Nanobody substitutions against an SCP2 domain-containing protein

The target is an SCP2 domain-containing protein from Rossellomorea: MINHLETLIEQCRSKYHLQLLFPSNPFILDFQCEDQRYTISLSNKECKIVEDPMAHDPQFVIQGNEDMIACLLEGEELLSRMVENNQLDIKGGYRQLLFIESVLWLTRPVVKETVEI

The starting nanobody, numbered sequentially rather than by an antibody scheme: QVQLQESGGGLVQAGGSLRLSCAASGSSKIFVDMDWDRQAPGKQRELVATITIIGITRYADSVKGRFTISRDNAKNTVYLQMNSLKPEDTAVYYCNAATLDDDGDFEDYWGQGTQVTVSS

In silico complex, binder last:
Amino acid sequence: MINHLETLIEQCRSKYHLQLLFPSNPFILDFQCEDQRYTISLSNKECKIVEDPMAHDPQFVIQGNEDMIACLLEGEELLSRMVENNQLDIKGGYRQLLFIESVLWLTRPVVKETVEI
Amino acid sequence: QVQLQESGGGLVQAGGSLRLSCAASGSSKIFVDMDWDRQAPGKQRELVATITIIGITRYADSVKGRFTISRDNAKNTVYLQMNSLKPEDTAVYYCNAATLDDDGDFEDYWGQGTQVTVSS
Repeated sequence: MINHLETLIEQCRSKYHLQLLFPSNPFILDFQCEDQRYTISLSNKECKIVEDPMAHDPQFVIQGNEDMIACLLEGEELLSRMVENNQLDIKGGYRQLLFIESVLWLTRPVVKETVEI
Repeated sequence: QVQLQESGGGLVQAGGSLRLSCAASGSSKIFVDMDWDRQAPGKQRELVATITIIGITRYADSVKGRFTISRDNAKNTVYLQMNSLKPEDTAVYYCNAATLDDDGDFEDYWGQGTQVTVSS
């Protein structure tokens, strides 16, 4: 879990075009997995994993088991698709879902194929 | 100031095609999603199609298979290709674009609308 979130944050920091989507005040995103809660903060100034999740109220929550959240963060499937298939639950608005789906897709660790077979 | 300008509406015979365009100007904003909505006389506005910055599309059941939404992010422009048009597609078509404000709340921008009339 934490390694996937570190990769996500690294991608958010490195992709300047992506930061043009981010608000000035942090957008707080929760991942809730059984008894574990992981919180990330996204802004055009700083992206980070939050050390004290209880200090922040999330604007969007993704709930699921560890395998399903890992599938999402590895870019194997779209957030909206996983929600439709009852693989994940969310709390938040439709537009927040679209925003987070776009962020997760654009930051996925999938390497583009450059070799033709 | 963000401004949305629709074009491509008009009168067409049933079975015909039209292509709507909507260009966003007046800002360097990146839009999370761009939509086409429509409102027929005496009816409520309905979502027709939506497309996100990553190219994910959704369609109303009534237009699925006949309409195609597309987007050129470099031009901040969204398109609606409407094929196999029916009289029930007659409506004012509105362009919408949405992005986050500084507080992480969504702002919507709307065009003035373009009339599409499909004669039987």

Every structure and binding change described here is a model's prediction, not a measurement.

What happens when the starting nanobody takes I30F, T50I, I54L and F106I? I30 rests on target L20 and L21, and T50 grazes target Y94. I54 lies against target E101, S102, W105 and L106, and F106 against target R95, Q96 and F99.

Prediction: Predicted affinity decreases, so the start remains the incumbent, the best design so far. F30 keeps both leucines and I50 reaches target L98, but L54 loses target E101 and I106 loses target F99. Those losses may outweigh the added packing.

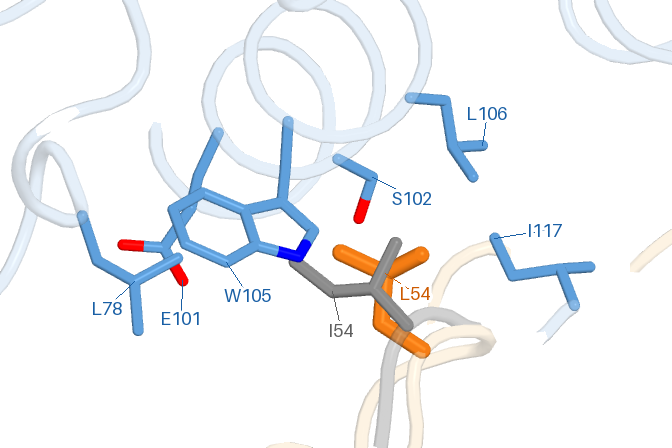
I54L near target E101, S102, W105 and L106, with the old side chain gray, the new one orange and target residues blue. Only one of the repeated predictions is pictured each time, with dashes for its possible hydrogen bonds; a bond that most other predictions lack is treated as absent in the text.

How does a candidate with R58I, D102S, G104M and D108Y fare? R58 hydrogen-bonds to target S80, D102 to target S24 and N25, and D108 forms a salt bridge with target R95. G104 skims target P23, F27 and Q59.

Prediction: Predicted affinity falls sharply, and the model cannot place the nanobody reliably. Removing several polar anchors together is a plausible cause, but no single substitution can be blamed.

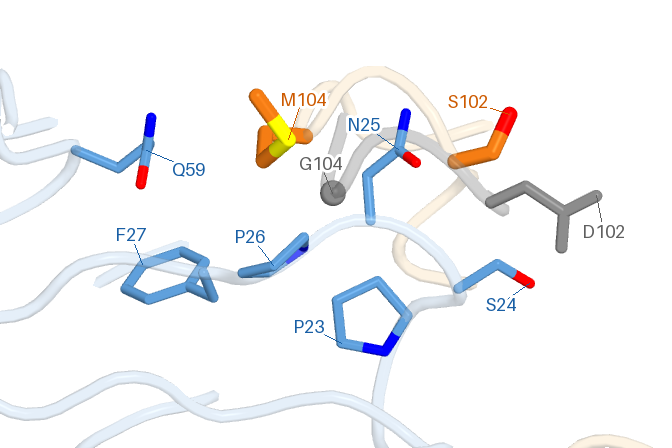
G104M and D102S beside target P23 to F27 and Q59.

What follows from I54N, N96Y, G104I and F106D? I54 sits on the target helix bearing W105, N96 hydrogen-bonds to target R95, G104 has only glancing contacts, and F106 covers target R95, Q96 and F99.

Prediction: Again there is a large decrease in predicted affinity and no dependable pose. Making two hydrophobic contact residues polar probably costs packing, though the added bulk at 96 and 104 could also matter.

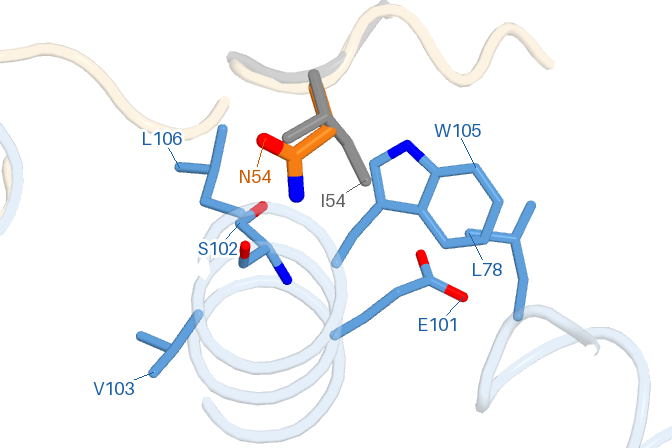
I54N, laid onto the earlier design's pose, near target E101, S102, W105 and L106.

What do I53F, N96R, A98P and D101G do together? I53 touches target L21, N96 and A98 both meet target R95, and D101 brushes target P23.

Prediction: They lower predicted affinity. F53 trades target L21 for target L106, and R96 brings a positive charge close to target R95. Repulsion is a reasonable suspect, although the nanobody's CDR1 loop also loses packing on target L20, R95 and L98.

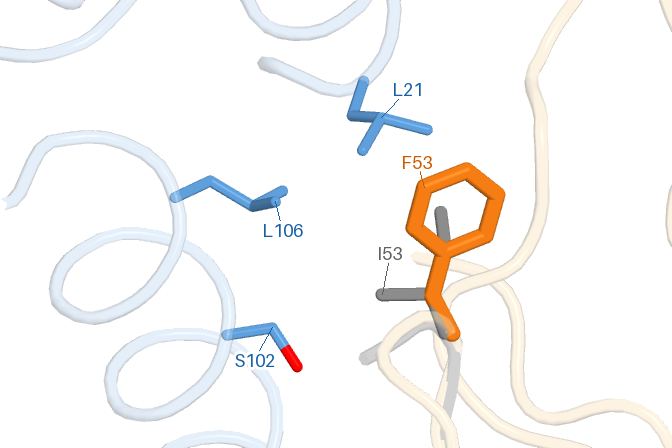
I53F among target L21, S102 and L106.

How does the pair I30L and I53V compare with the incumbent? Both isoleucines lean on target L21, and I30 also reaches target L20.

Prediction: Predicted affinity increases, and this candidate becomes the incumbent. Both residues keep their packing, and L30 adds a hydrogen bond between its backbone and that of target L20. The reshaped hydrophobic side chains may seat the loops better, though their contributions cannot be separated.

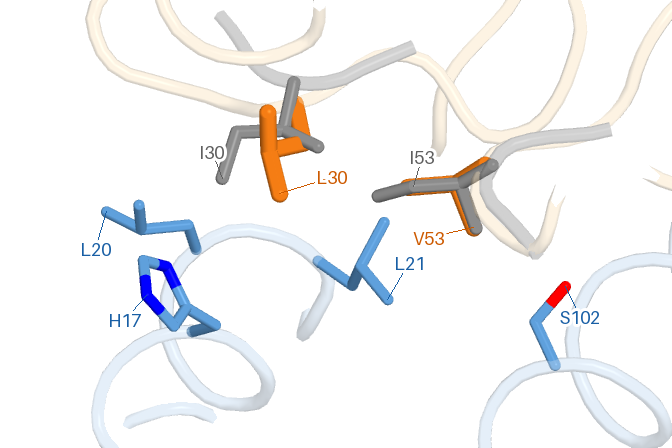
I30L and I53V near target H17, L20 and L21.

What is the effect of G104A alone? This CDR3 glycine makes only faint contact with target P23, F27, Q59 and Q96.

Prediction: Predicted affinity rises, and A104 joins the incumbent. Its methyl group settles against target P23 and F27, and nanobody L100 now reaches F27 too. Filling this small nonpolar space apparently outweighs the loss of backbone hydrogen bonds to target N25 and Q59.

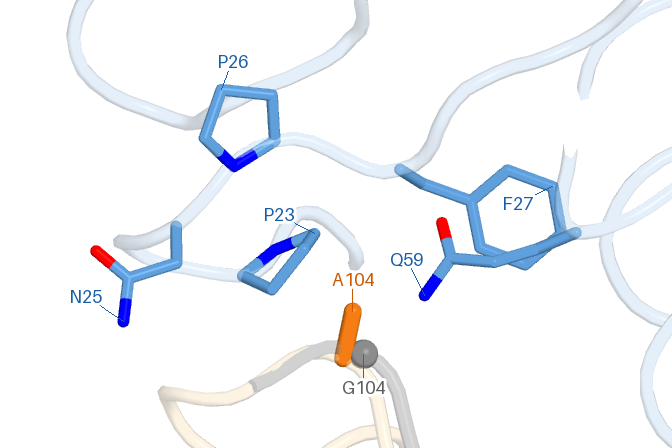
G104A beside target P23, N25, P26, F27 and Q59.

Where do S28D, I54M, D102W and F106N lead? S28 grazes target L20, I54 rests on the target's W105 helix, D102 bonds to target S24 and N25, and F106 lies over target R95, Q96 and F99.

Prediction: The result is a steep drop in predicted affinity, with no trustworthy pose. Several established contacts are altered at once, so the cause is unresolved.

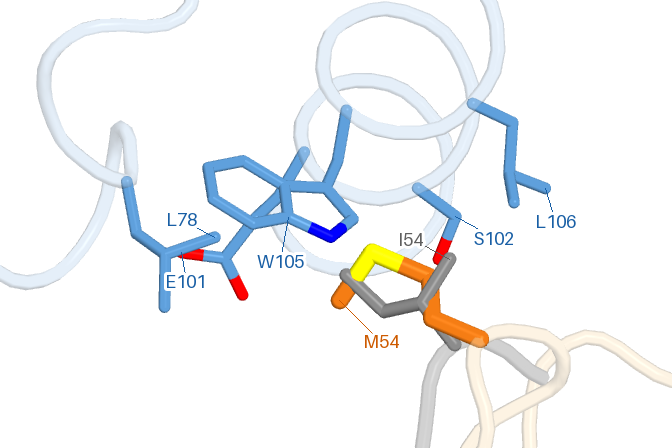
I54M near target L78, E101, S102, W105 and L106.

What about K29F with L30I? K29 lightly touches target L20, F22 and P23, while L30 nestles against target L20 and L21 and bonds to the L20 backbone.

Prediction: Predicted affinity decreases greatly. F29 finds no consistent partner, and I30 retains only target L21. Losing hold of target L20 may explain the drop, but either substitution could be responsible.

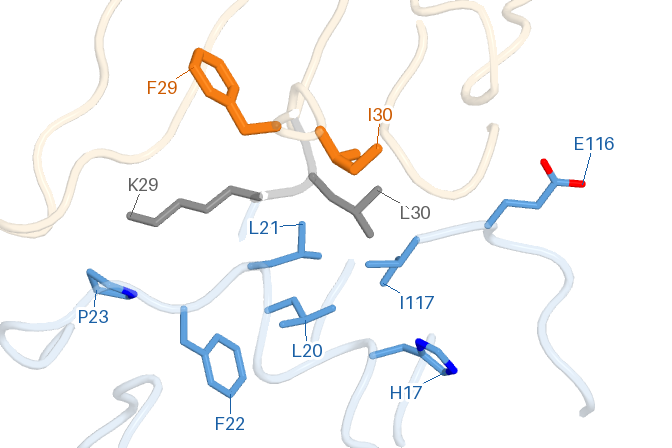
L30I and K29F near target L20, L21, F22 and P23.

How does L30I fare alongside R58W, D101I and D108W? L30 holds target L20 and L21, R58 now just skims target Y94, D101 brushes target P23, and D108 pairs with target R95.

Prediction: Predicted affinity goes down. Here I30 keeps the backbone bond and both leucines and adds target I117, so isoleucine does not itself prevent those contacts. W58 and I101 gain nothing, and W108 lies against target R95 without balancing its charge. The missing salt bridge is a likely contributor.

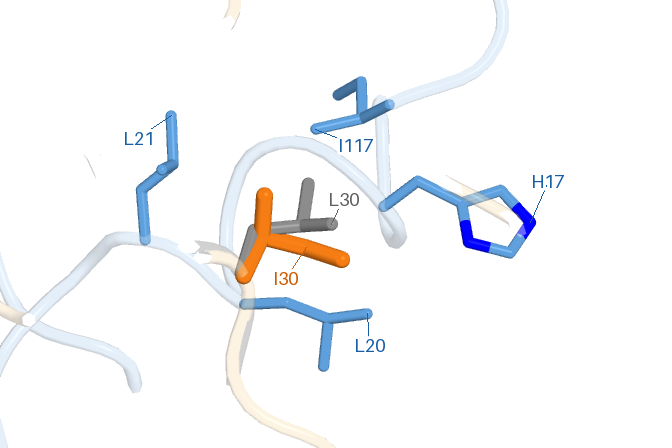
L30I near target H17, L20, L21 and I117.

What does K29R do by itself? The lysine sits at the edge of target L20, F22 and P23.

Prediction: Predicted affinity is essentially unchanged, and the incumbent keeps K29. R29 hydrogen-bonds to the backbone of target L21 and F22, but such bonds may do little more than replace bonds to water.

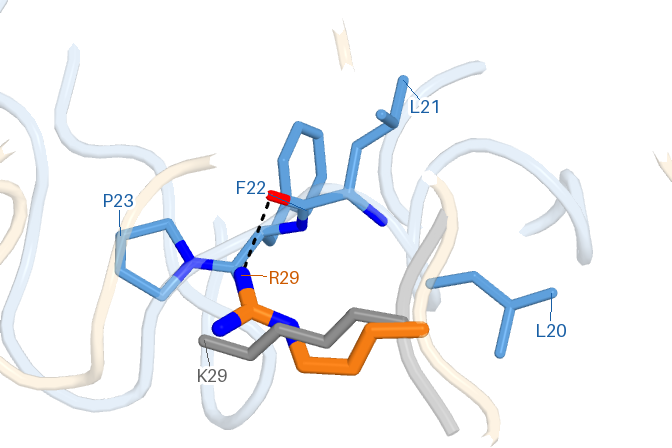
K29R beside target L20, L21, F22 and P23.

What happens with V32K and D33E? V32 fits against target L98 and F99. D33 touches target L98 and R95, forming a salt bridge with the latter.

Prediction: Predicted affinity drops heavily, and the pose shifts. E33 preserves the salt bridge, but K32 leaves target L98 for L21, and nanobody L30 loses both target leucines. A long, charged side chain probably fits poorly in this hydrophobic spot.

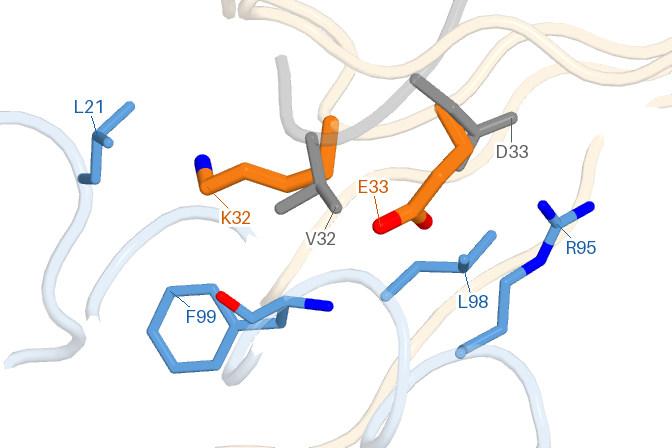
D33E and V32K near target L21, R95, L98 and F99.

How do L30I, V32L, V53I and A104G compare? L30 and V53 share target L21, with L30 also on L20. V32 meets target L98 and F99, and A104 meets target P23 and F27.

Prediction: This candidate shows a large decrease in predicted affinity. I30 loses target L20, and G104 gives up close packing. Like K32, L32 moves from target L98 to L21, hinting that the site prefers a small residue. However, the other substitutions undo the earlier gains, so V32L cannot take all the blame.

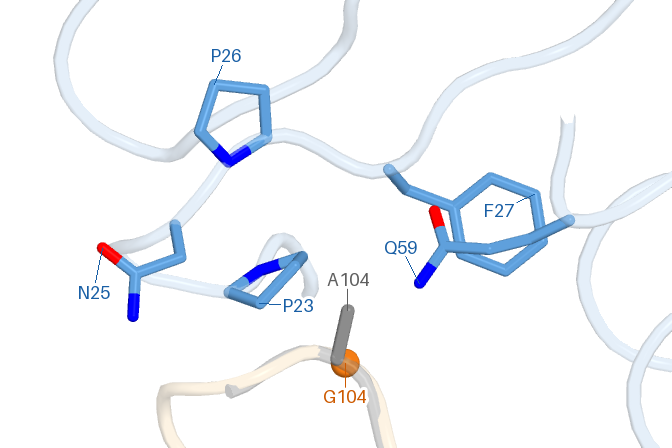
A104G beside target P23, N25, P26, F27 and Q59.

What comes of D101L and D103L? D101 hardly reaches target P23, while D103 hydrogen-bonds to target N25.

Prediction: Predicted affinity is much lower. Neither leucine finds real packing, the bond from 103 disappears, and nanobody D102 loses target S24 while rearranging its bonds to N25. This tip of CDR3 seems better suited to polar residues.

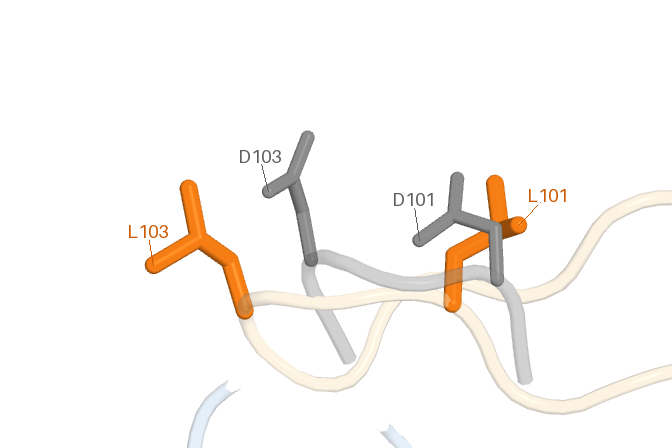
D103L and D101L, with the old nanobody laid onto the new pose and no target residue close enough to draw.

What does F106L do on its own? The nanobody's phenylalanine spans target R95, Q96 and F99.

Prediction: It decreases predicted affinity. The leucine keeps target R95 and Q96 but misses F99, as isoleucine did earlier. The broader aromatic ring probably covers this surface better, and hydrogen bonds gained elsewhere do not compensate.

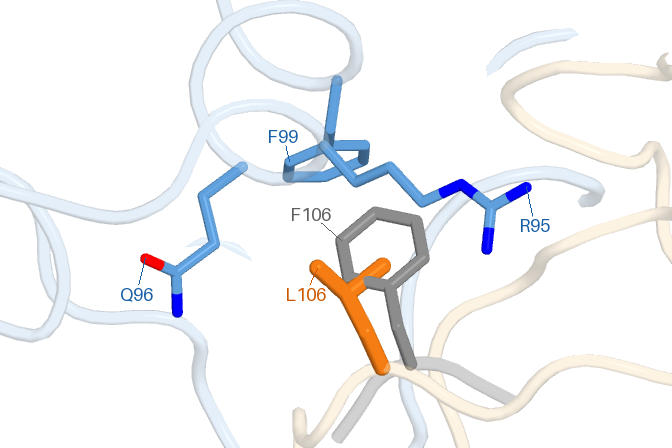
F106L near target R95, Q96 and F99.

How does a candidate carrying F31I, V32Q, D33G and I54R fare? F31 grazes target L21, V32 rests on target L98 and F99, D33 pairs with target R95, and I54 lies along the target's W105 helix.

Prediction: Predicted affinity plunges, and no reliable placement emerges. Polar side chains at two hydrophobic sites and the removal of a salt bridge could each contribute.

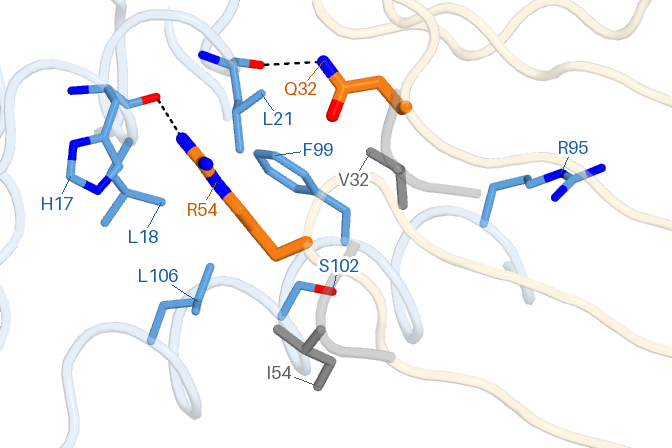
I54R and V32Q near target L21, R95, F99, S102 and L106.

What is the effect of D35M? D35 forms a salt bridge with target R95 in the starting design, but only brushes it in the incumbent.

Prediction: Predicted affinity holds about level, and D35 stays. M35 is equally marginal to target R95. This acid looks dispensable, perhaps because nanobody D33 and D108 already pair with the arginine.

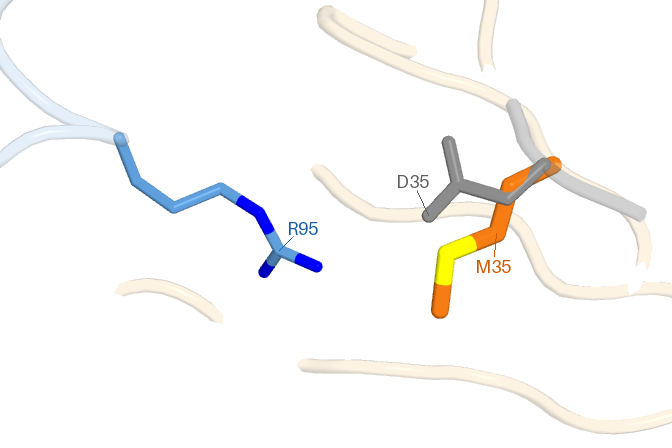
D35M beside target R95.

What follows from L30M, F31L, R58Q and D103F? L30 holds target L20 and L21, F31 skims target L21, R58 skims target Y94, and D103 bonds to target N25.

Prediction: A large fall in predicted affinity follows, even though M30 keeps the leucine's contacts and Q58 bonds to target Y94. L31 has no lasting contact, and F103 cannot hydrogen-bond to target N25 through its side chain. These modest differences do not fully explain so large a drop.

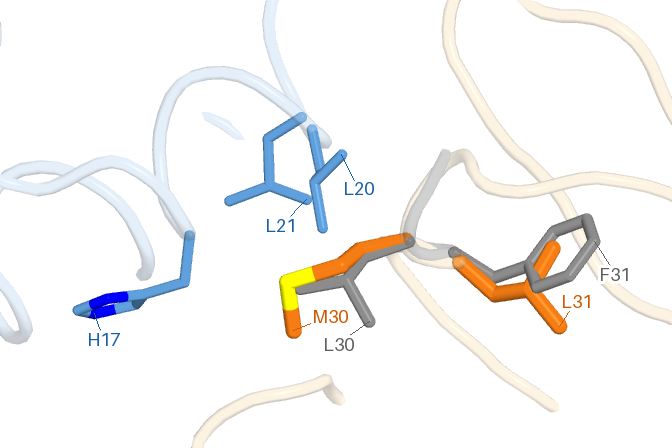
L30M and F31L near target H17, L20 and L21.

What do K29R, T99R, D101N and A104V do together? K29 borders target L20, F22 and P23, T99 grazes target L21, D101 grazes target P23, and A104 sits on target P23 and F27.

Prediction: Predicted affinity increases, making this the incumbent. V104 spreads across target N25, P26, F27 and Q59, and R29 again bonds to the target backbone. R99 and N101 add no firm contacts, and nanobody D103 loses its bond to target N25. Since K29R alone is neutral, the valine's wider packing is a plausible source of the gain, though it is never tested separately.

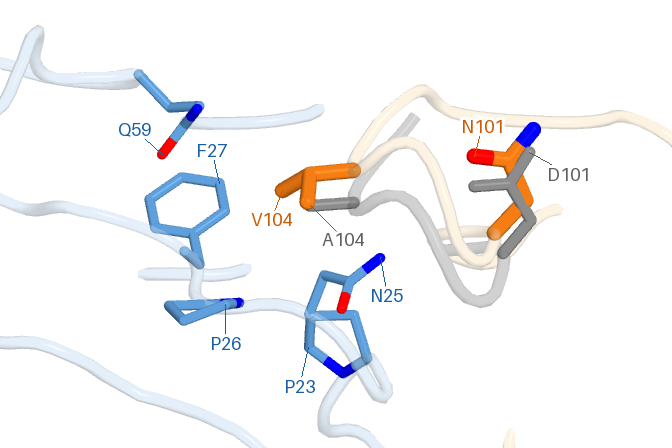
A104V and D101N near target P23, N25, P26, F27 and Q59.

This last candidate is the best overall, with a confidently modelled interface and much higher predicted affinity than the start. It carries K29R, I30L, I53V, T99R, D101N and G104V: QVQLQESGGGLVQAGGSLRLSCAASGSSRLFVDMDWDRQAPGKQRELVATITVIGITRYADSVKGRFTISRDNAKNTVYLQMNSLKPEDTAVYYCNAARLNDDVDFEDYWGQGTQVTVSS

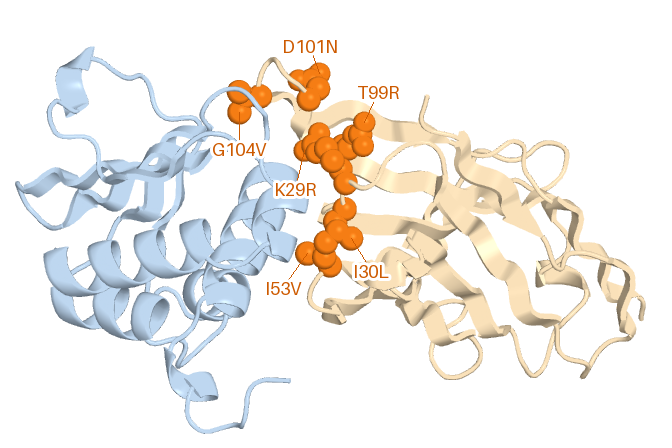
The final complex, with the target pale blue, the nanobody pale orange and side chains that differ from the start as orange spheres.

The predictions favor hydrophobic coverage of the target's helices. Nanobody L30 and V53 sit at target L20 and L21, a compact V32 on target L98 and F99, and I54 by target W105 and L106. Phenylalanine is preferred over leucine at nanobody position 106, although in the final model it touches target R95 and Q96 and leaves target F99 to V32 and L100. Target R95 is best met by acids, chiefly nanobody D33 and D108, while D35 appears optional. The target loop from P23 to F27 suits L100, a small hydrophobic residue at 104, and a polar CDR3 tip with D102 bonding to target S24 and N25.

The predictions argue against larger or charged residues at nanobody position 32, polar replacements at 54 or 106, positive charge at 96 beside target R95, and bulky hydrophobic residues at 101 to 103. These warnings are tentative, because they come from candidates with several substitutions at once.